# Mutating a minibinder against a DUF433 domain-containing protein

The target was a DUF433 domain-containing protein from the Bacteroidota/Chlorobiota group.

Target sequence: MLTLSVVTPEKKKQIGLTDMNEWQKRITINPDQCGGRPCIRGLRIRVIDILDLLAAGLNQDEILDELPDLEKEDILAALKYASKKLDHPVIAA

Starting binder: PLSEDEIELVAILEEIRPVMVKRRAEMARNGELYDEEDEEYREIMELERKLEKIIRNVFERISQ

Backbone model:
């Protein structure tokens, strides 16, 4: 069993159910907004903006304080989007 | 002890880790197939670096 030392299988299963199609609904891609980059629910908040805050060391509560229009599920959605982006190799023609 | 929110975040990062490892192995093996001047390729590389930093930050914090 390859699991996180701090995440039980029961919690992981619960998280998976919550994450079904919900994260995709939170990502908007509009050529006329944010240069066509992925943003959150039509807000002027890009997926990369959330990742920048996480990389800077902010936890979820701190990010919500900085960007109060966000929801906790938006932060999780940004990470899910990033994972899917990496999982589809970009081999330019 | 981790909060429910941190548990959800950690679970997602654990899903991302094997994807990053796989991608690095592909890049090491097939580097000439990637056009480093391609903007999308550059975005993917920057994304990977950010995710690695996020993973490091989060797991260092919870391992205290």
């Amino acid at each position: 069993m390859l699991t996180l030392s701090v995440v039980t299988p029961e919690k992981k299963k619960q998280i998976g159910l919550t994450d079904m199609n919900e994260w995709q609904k939170r990502i908007t891609i509009n050529p006329d907004q944010c240069g066509g980059r992925p943003c959150i629910r039509g807000l002027r908040i890009r997926v990369i903006d959330i990742l920048d805050l996480l990389a800077a060391g902010l936890n979820q509560d701190e990010i919500l304080d900085e960007l109060p229009d966000l929801e906790k599920e938006d932060i999780l959605a940004a990470l899910k989007y990033a994972s899917k982006k990496l999982d589809h190799p970009v081999i330019a023609a | 002890p981790l909060s429910e929110d941190e548990i959800e975040l950690v679970a997602i990062l654990e899903e991302i880790r094997p994807v990053m490892v796989k991608r690095r192995a592909e890049m090491a093996r097939n580097g000439e197939l990637y056009d480093e001047e391609d903007e999308e390729y550059r975005e993917i590389m920057e994304l990977e670096r950010k995710l690695e930093k996020i993973i490091r930050n989060v797991f260092e914090r919870i391992s205290q």

Every structure and outcome here was computed, and none was measured in an assay.

## The two binder helices

The first step combined E8K, A11P, E15K and R61K. On the binder's first helix, E8 had rested against target L76 and E15 had formed a salt bridge with target K80, while A11 had no steady partner. On the second, R61 had lain against target N59. The predicted effect on binding was negative, so the starting binder remained the working design. The pose shifted, the bridge to K80 disappeared, and K8 only grazed target Q60. Two charge reversals and a helix-straining proline were all plausible causes.

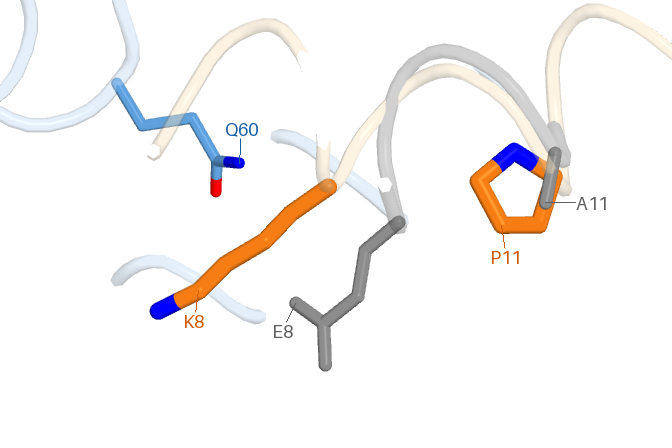
E8K and A11P near target Q60, with the old binder laid onto the new pose; old side chains are gray, new ones orange and target residues blue. In every panel, a dashed line is a polar contact in that particular model; the text counts only contacts that most of the models share.

Next came D5Y, E48R, L51V and I54K. Binder D5 had paired with target K72 and made a backbone hydrogen bond with Q60, and E48 had skimmed target L86. Binder L51 had covered target A82 and L86, and I54 had sat among target L51, L54 and A55. These mutations were predicted to weaken binding greatly and were dropped. The binder could no longer be placed reliably. Putting lysine into a hydrophobic patch and removing a salt bridge may both have been costly.

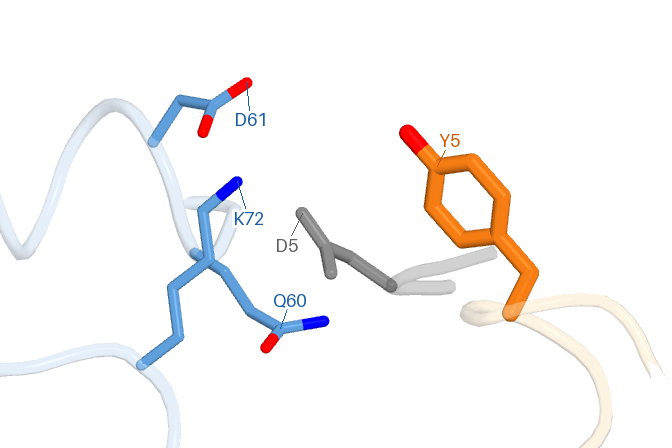
D5Y laid onto the earlier pose, with target Q60, D61 and K72.

L9Q, L13M, V19S and L51E changed four hydrophobic residues. Binder L9 had touched target Q60, L76 and L79, and L13 had shared L79. Binder V19 had met target L86 and D87, and binder L51 target A82 and L86. With these in place, the target was modelled as engaged far worse than by the working design, and no dependable arrangement emerged. I suspect the carboxylate at position 51, facing nonpolar side chains, though the step did not isolate it.

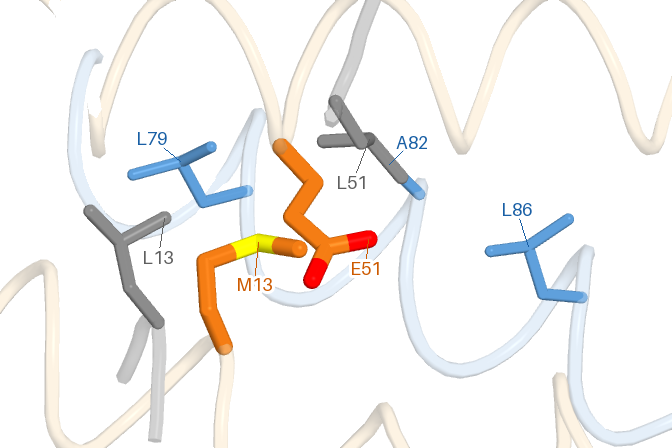
L51E and L13M laid onto the earlier pose, with target L79, A82 and L86.

D5N, I7M, I12W and E15D all fell on the first helix. Binder I12 had lain across target L76, L79 and K80, D5 and E15 had held their salt bridges, and I7 had been free. The predicted affinity was compromised, and the set was discarded. W12 reached target I15 and D19 but left L79, N5 kept a hydrogen bond to target K72 in place of the ion pair, and D15 lost target K80. The added contacts apparently did not repay what was given up.

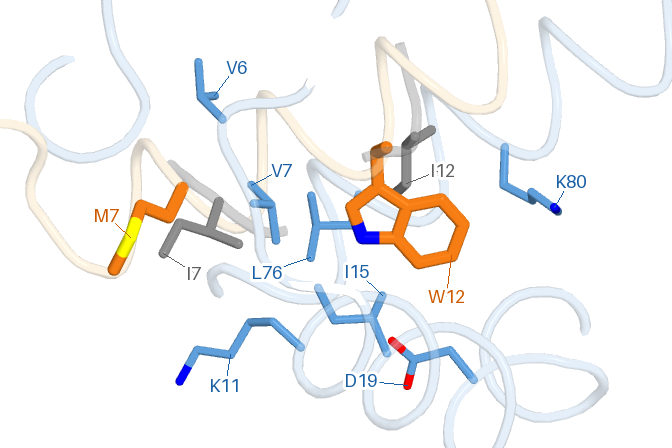
I12W and I7M, with target residues including V7, I15, D19, L76 and K80.

## Around target D52, A55 and L86

L13A and K50R removed a leucine that had touched target L79 and replaced a lysine that had run along target I48 and L51 to pair with D52. The computed effect on binding was neutral, and the working design stood. A13 made no lasting contact, while R50 kept target I48 and the bridge to D52. This suggested that the leucine was dispensable and that either positive side chain could serve at position 50.

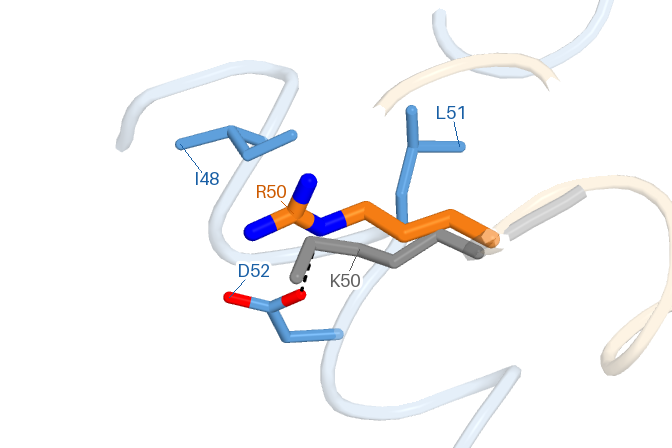
K50R beside target I48, L51 and D52.

K53V and I54W altered neighbours on the second helix. Both had leaned on target A55, with I54 also reaching target L51 and L54. The pair was predicted to weaken binding and was not kept. V53 still met A55, but W54 lay against target L54 and L79, giving up target L51 and A55. The indole was probably too bulky for the site that isoleucine had filled.

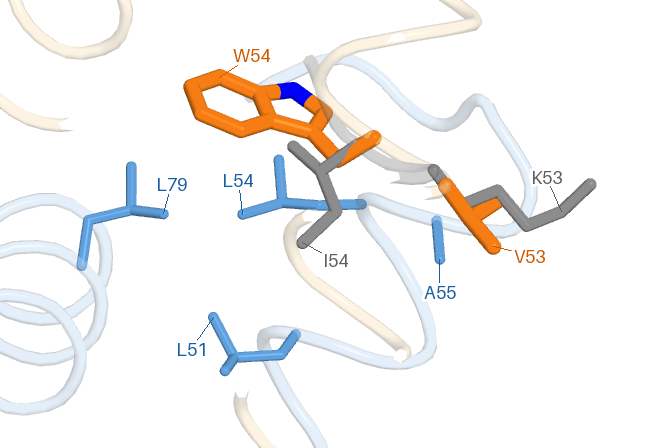
I54W and K53V, with target L51, L54, A55 and L79.

The following step made L2A, E15I, R23V and L51I. Binder L2 had lacked a stable partner, E15 had bridged to target K80, R23 had brushed target L86, P89 and V90, and binder L51 had covered target A82 and L86. The variant was expected to engage the target less well than the working design. V23 settled against L86, but the K80 bridge was gone and I51 contacted the target's own L51 instead of its former partners. Branching close to the backbone may suit binder position 51 poorly, consistent with the earlier valine.

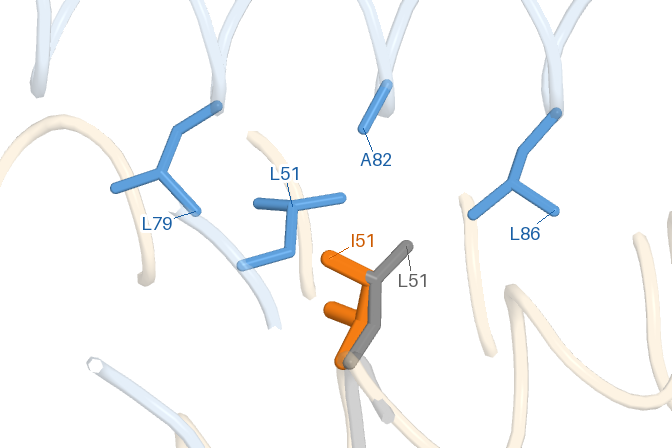
Binder mutation L51I among target L51, L79, A82 and L86.

## Salt bridges to target R37 and D52

E6L, E14R, E43L and K50R came together. Binder E6 had only skimmed target Q60 and E14 had no regular contact, whereas E43 had paired with target R37 and K50 with target D52. The modelled affinity was severely compromised, and the set was dropped. The pose was too uncertain to read contacts from. Since R50 had been tolerated before, suspicion fell on the loss of three glutamates, which removed the partner of R37 and made the binder more positive.

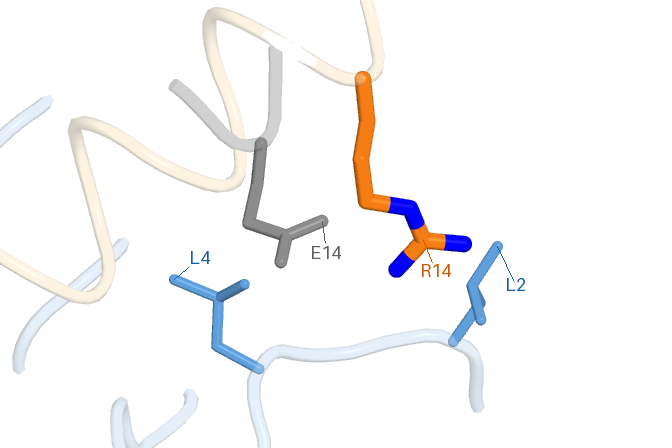
E14R laid onto the earlier pose, with target L2 and L4.

R23S and E43D shortened the arginine that had brushed target L86, P89 and V90 and the glutamate paired with target R37. The predicted effect on binding was neutral, so neither was carried forward. S23 stayed in faint contact with L86, and D43 still bridged to R37. Charge seemed to matter more than length at position 43.

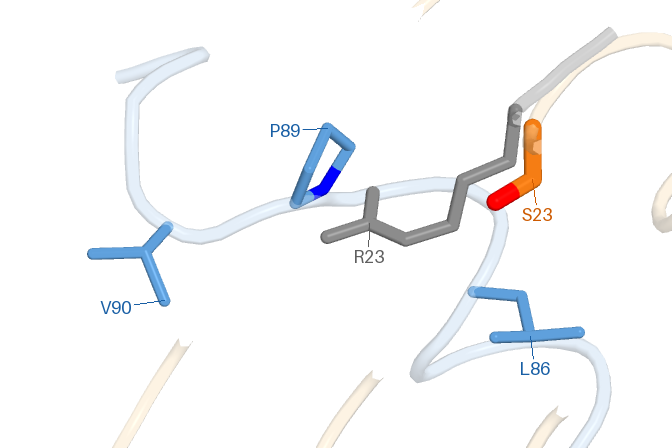
R23S near target L86, P89 and V90.

In E4I, L9Y, E39N and K50N, neither glutamate had made steady contact. Binder L9 had met target Q60, L76 and L79, and K50 target I48, L51 and D52. The mutations weakened predicted binding and were set aside. Y9 lay against target L54 and L79, and N50 touched target A55 and offered D52 only a neutral hydrogen bond. Binder E43 also lost target R37, so the loss of two salt bridges was a likely contributor.

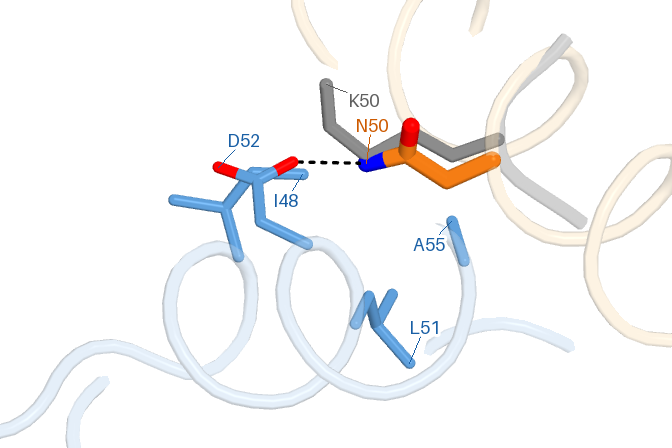
K50N, with target I48, L51, D52 and A55.

E15D, R23M, K50F and N57M followed. Binder E15 and K50 had bridged to target K80 and D52, R23 had lightly touched the region around target P89, and N57 had hydrogen-bonded to the backbone of target A55. In the prediction, this variant engaged the target far worse than the working design. With no trustworthy pose, I can only infer that phenylalanine left D52 without a countercharge and crowded its surroundings.

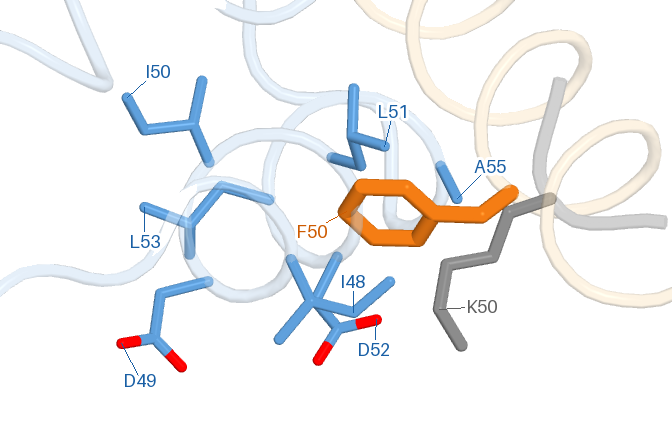
K50F laid onto the earlier pose, with target residues including I48, L51, D52 and A55.

## The target surface from K80 to D87, and the patch around A55

I12T, I16V, M20I and K22R ran along the first helix. Binder I12 had covered target L76, L79 and K80, I16 had met target S83, M20 had grazed target L86, and K22 had no steady partner. The predicted affinity improved, and this became the working design. T12 kept L79 and K80, V16 kept S83, and R22 formed a salt bridge with target D87. Binder E48 and I54 gained contacts with target L86 and L79 respectively, while E15 lost its bridge, which was thus not essential. The arginine and smaller side chains may have seated the helix better. The D87 bridge alone was a doubtful explanation, since K22 had formed it in several discarded variants.

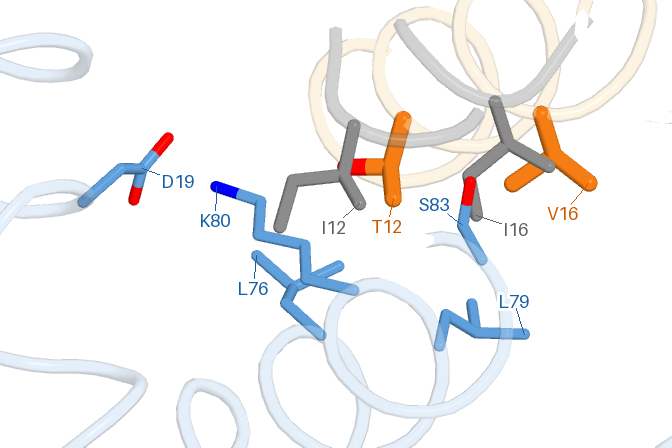
I12T and I16V, with target D19, L76, L79, K80 and S83.

On this new background, T12N and K50E replaced the threonine lying against target L79 and K80 and the lysine paired with target D52. The computed effect on binding was negative, and both were dropped. N12 hydrogen-bonded to K80 but lost L79. E50 still touched target I48, but brought its negative charge close to D52, probably turning an attraction into a repulsion.

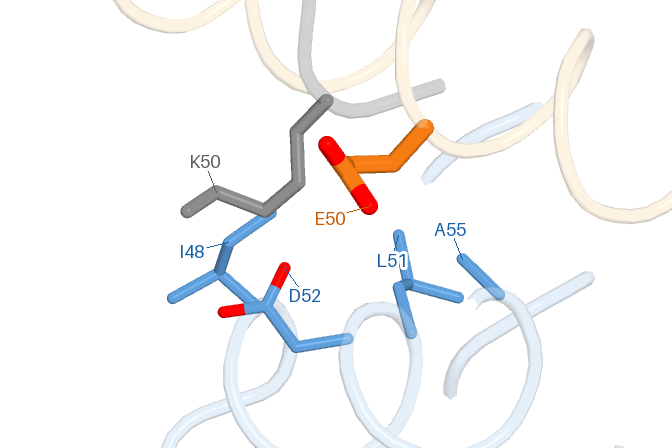
K50E beside target I48, L51, D52 and A55.

The next mutations were V10A, T12V, N57I and I62L. Binder V10 and I62 had made no lasting contact, T12 had met target L79 and K80, and N57 had hydrogen-bonded to the backbone of target L54 and A55. They left predicted binding about as it was and were not adopted. V12 kept the same partners as the similarly shaped threonine, and I57 rested on target A55 and G57. Nonpolar contact seemed able to stand in for the asparagine's hydrogen bonds.

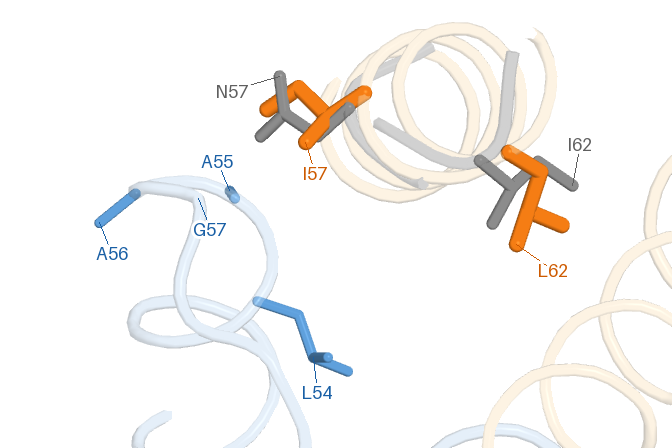
N57I and I62L, with target L54, A55, A56 and G57.

D5N and I54V were then paired. Binder D5 had bridged to target K72 and made a backbone hydrogen bond with Q60, while sitting near the like charge of target D61. Binder I54 had touched target L51, L54, A55 and L79. With both in place, the target was modelled as engaged less well than by the working design. N5 kept Q60 and hydrogen-bonded to D61 but lost K72, and V54 fell short of L79. Either loss could have contributed, and relieving the repulsion with D61 apparently did not compensate.

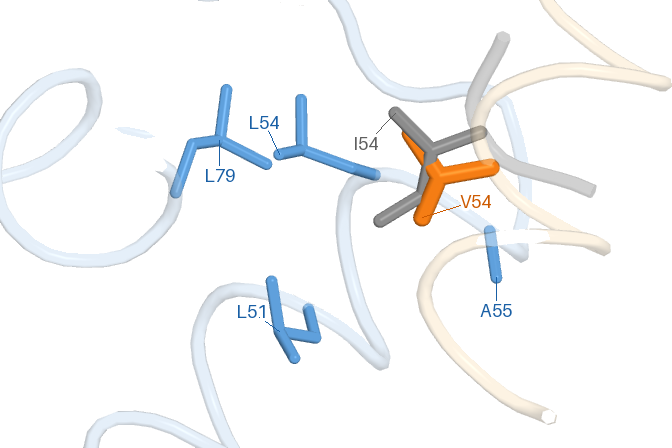
I54V among target L51, L54, A55 and L79.

V19S and N57I changed the valine that had lain against target L86 and D87 and the asparagine bonded to the backbone of target L54 and A55. Together they gave an improved predicted affinity, and both entered the working design. S19 hydrogen-bonded to target S83 and D87 while still touching L86, and I57 rested on A55. Binder R23 gained hydrogen bonds to the backbone of target L86 and H88. A small hydroxyl between two polar partners plausibly helped, although neither mutation was tested alone. V19S had also been in a set that fared far worse, perhaps because of its companions there.

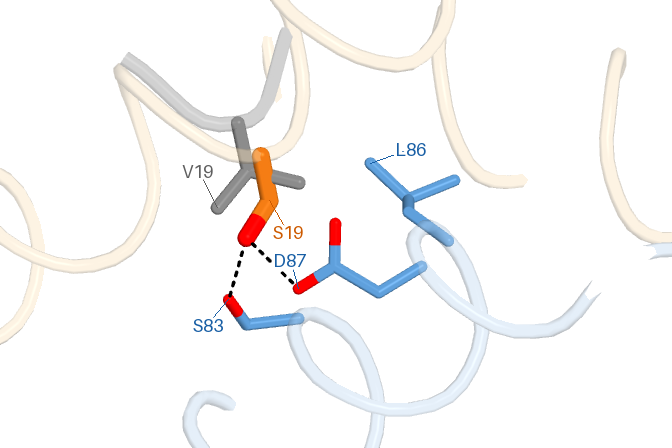
V19S beside target S83, L86 and D87.

## What the target wants from a binder

The best design overall carried I12T, I16V, V19S, M20I, K22R and N57I. It was predicted to bind better than the starting binder, with a confidently modelled interface.

Final binder: PLSEDEIELVATLEEVRPSIVRRRAEMARNGELYDEEDEEYREIMELERKLEKIIRIVFERISQ

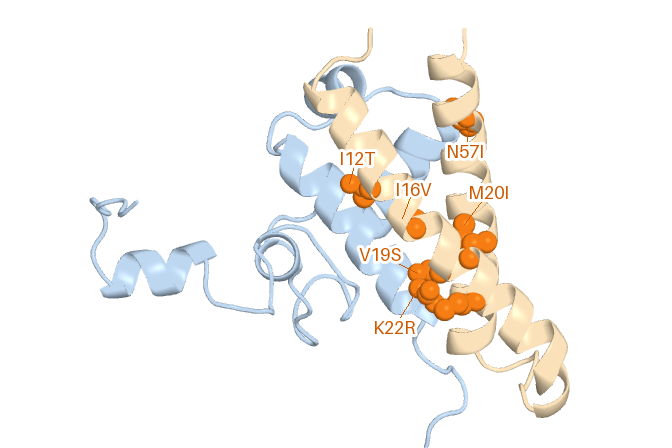
The whole final complex, with the target pale blue, the binder pale orange and side chains that differ from the start as orange spheres.

On the binder's second helix, the predictions favored medium-sized aliphatic side chains: leucine at 51 against target A82 and L86, and isoleucine at 54 against target L51, L54 and A55. Binder I44 and L47 extended this surface but were never varied. Around it, they favored complementary charges, with lysine or arginine at 50 for target D52 and aspartate at 5 for target K72. Either acid served at 43, though its bridge to target R37 was not a steady feature of the final complex. Isoleucine suited position 57, beside target A55.

On the first helix, the favored combination had threonine or valine at 12 against target L79 and K80, valine at 16 against target S83, serine at 19 between target S83 and D87, and arginine at 22 reaching D87.

The predictions argued against a neutral or acidic residue at 50, charged or beta-branched residues at 51, a larger, smaller or charged residue at 54, and removal of the charge at 5. Sets with tryptophan at 12, a replacement for leucine at 9 or proline within the first helix also fared worse. Every step changed several residues at once, so each of these preferences remains an inference from combinations.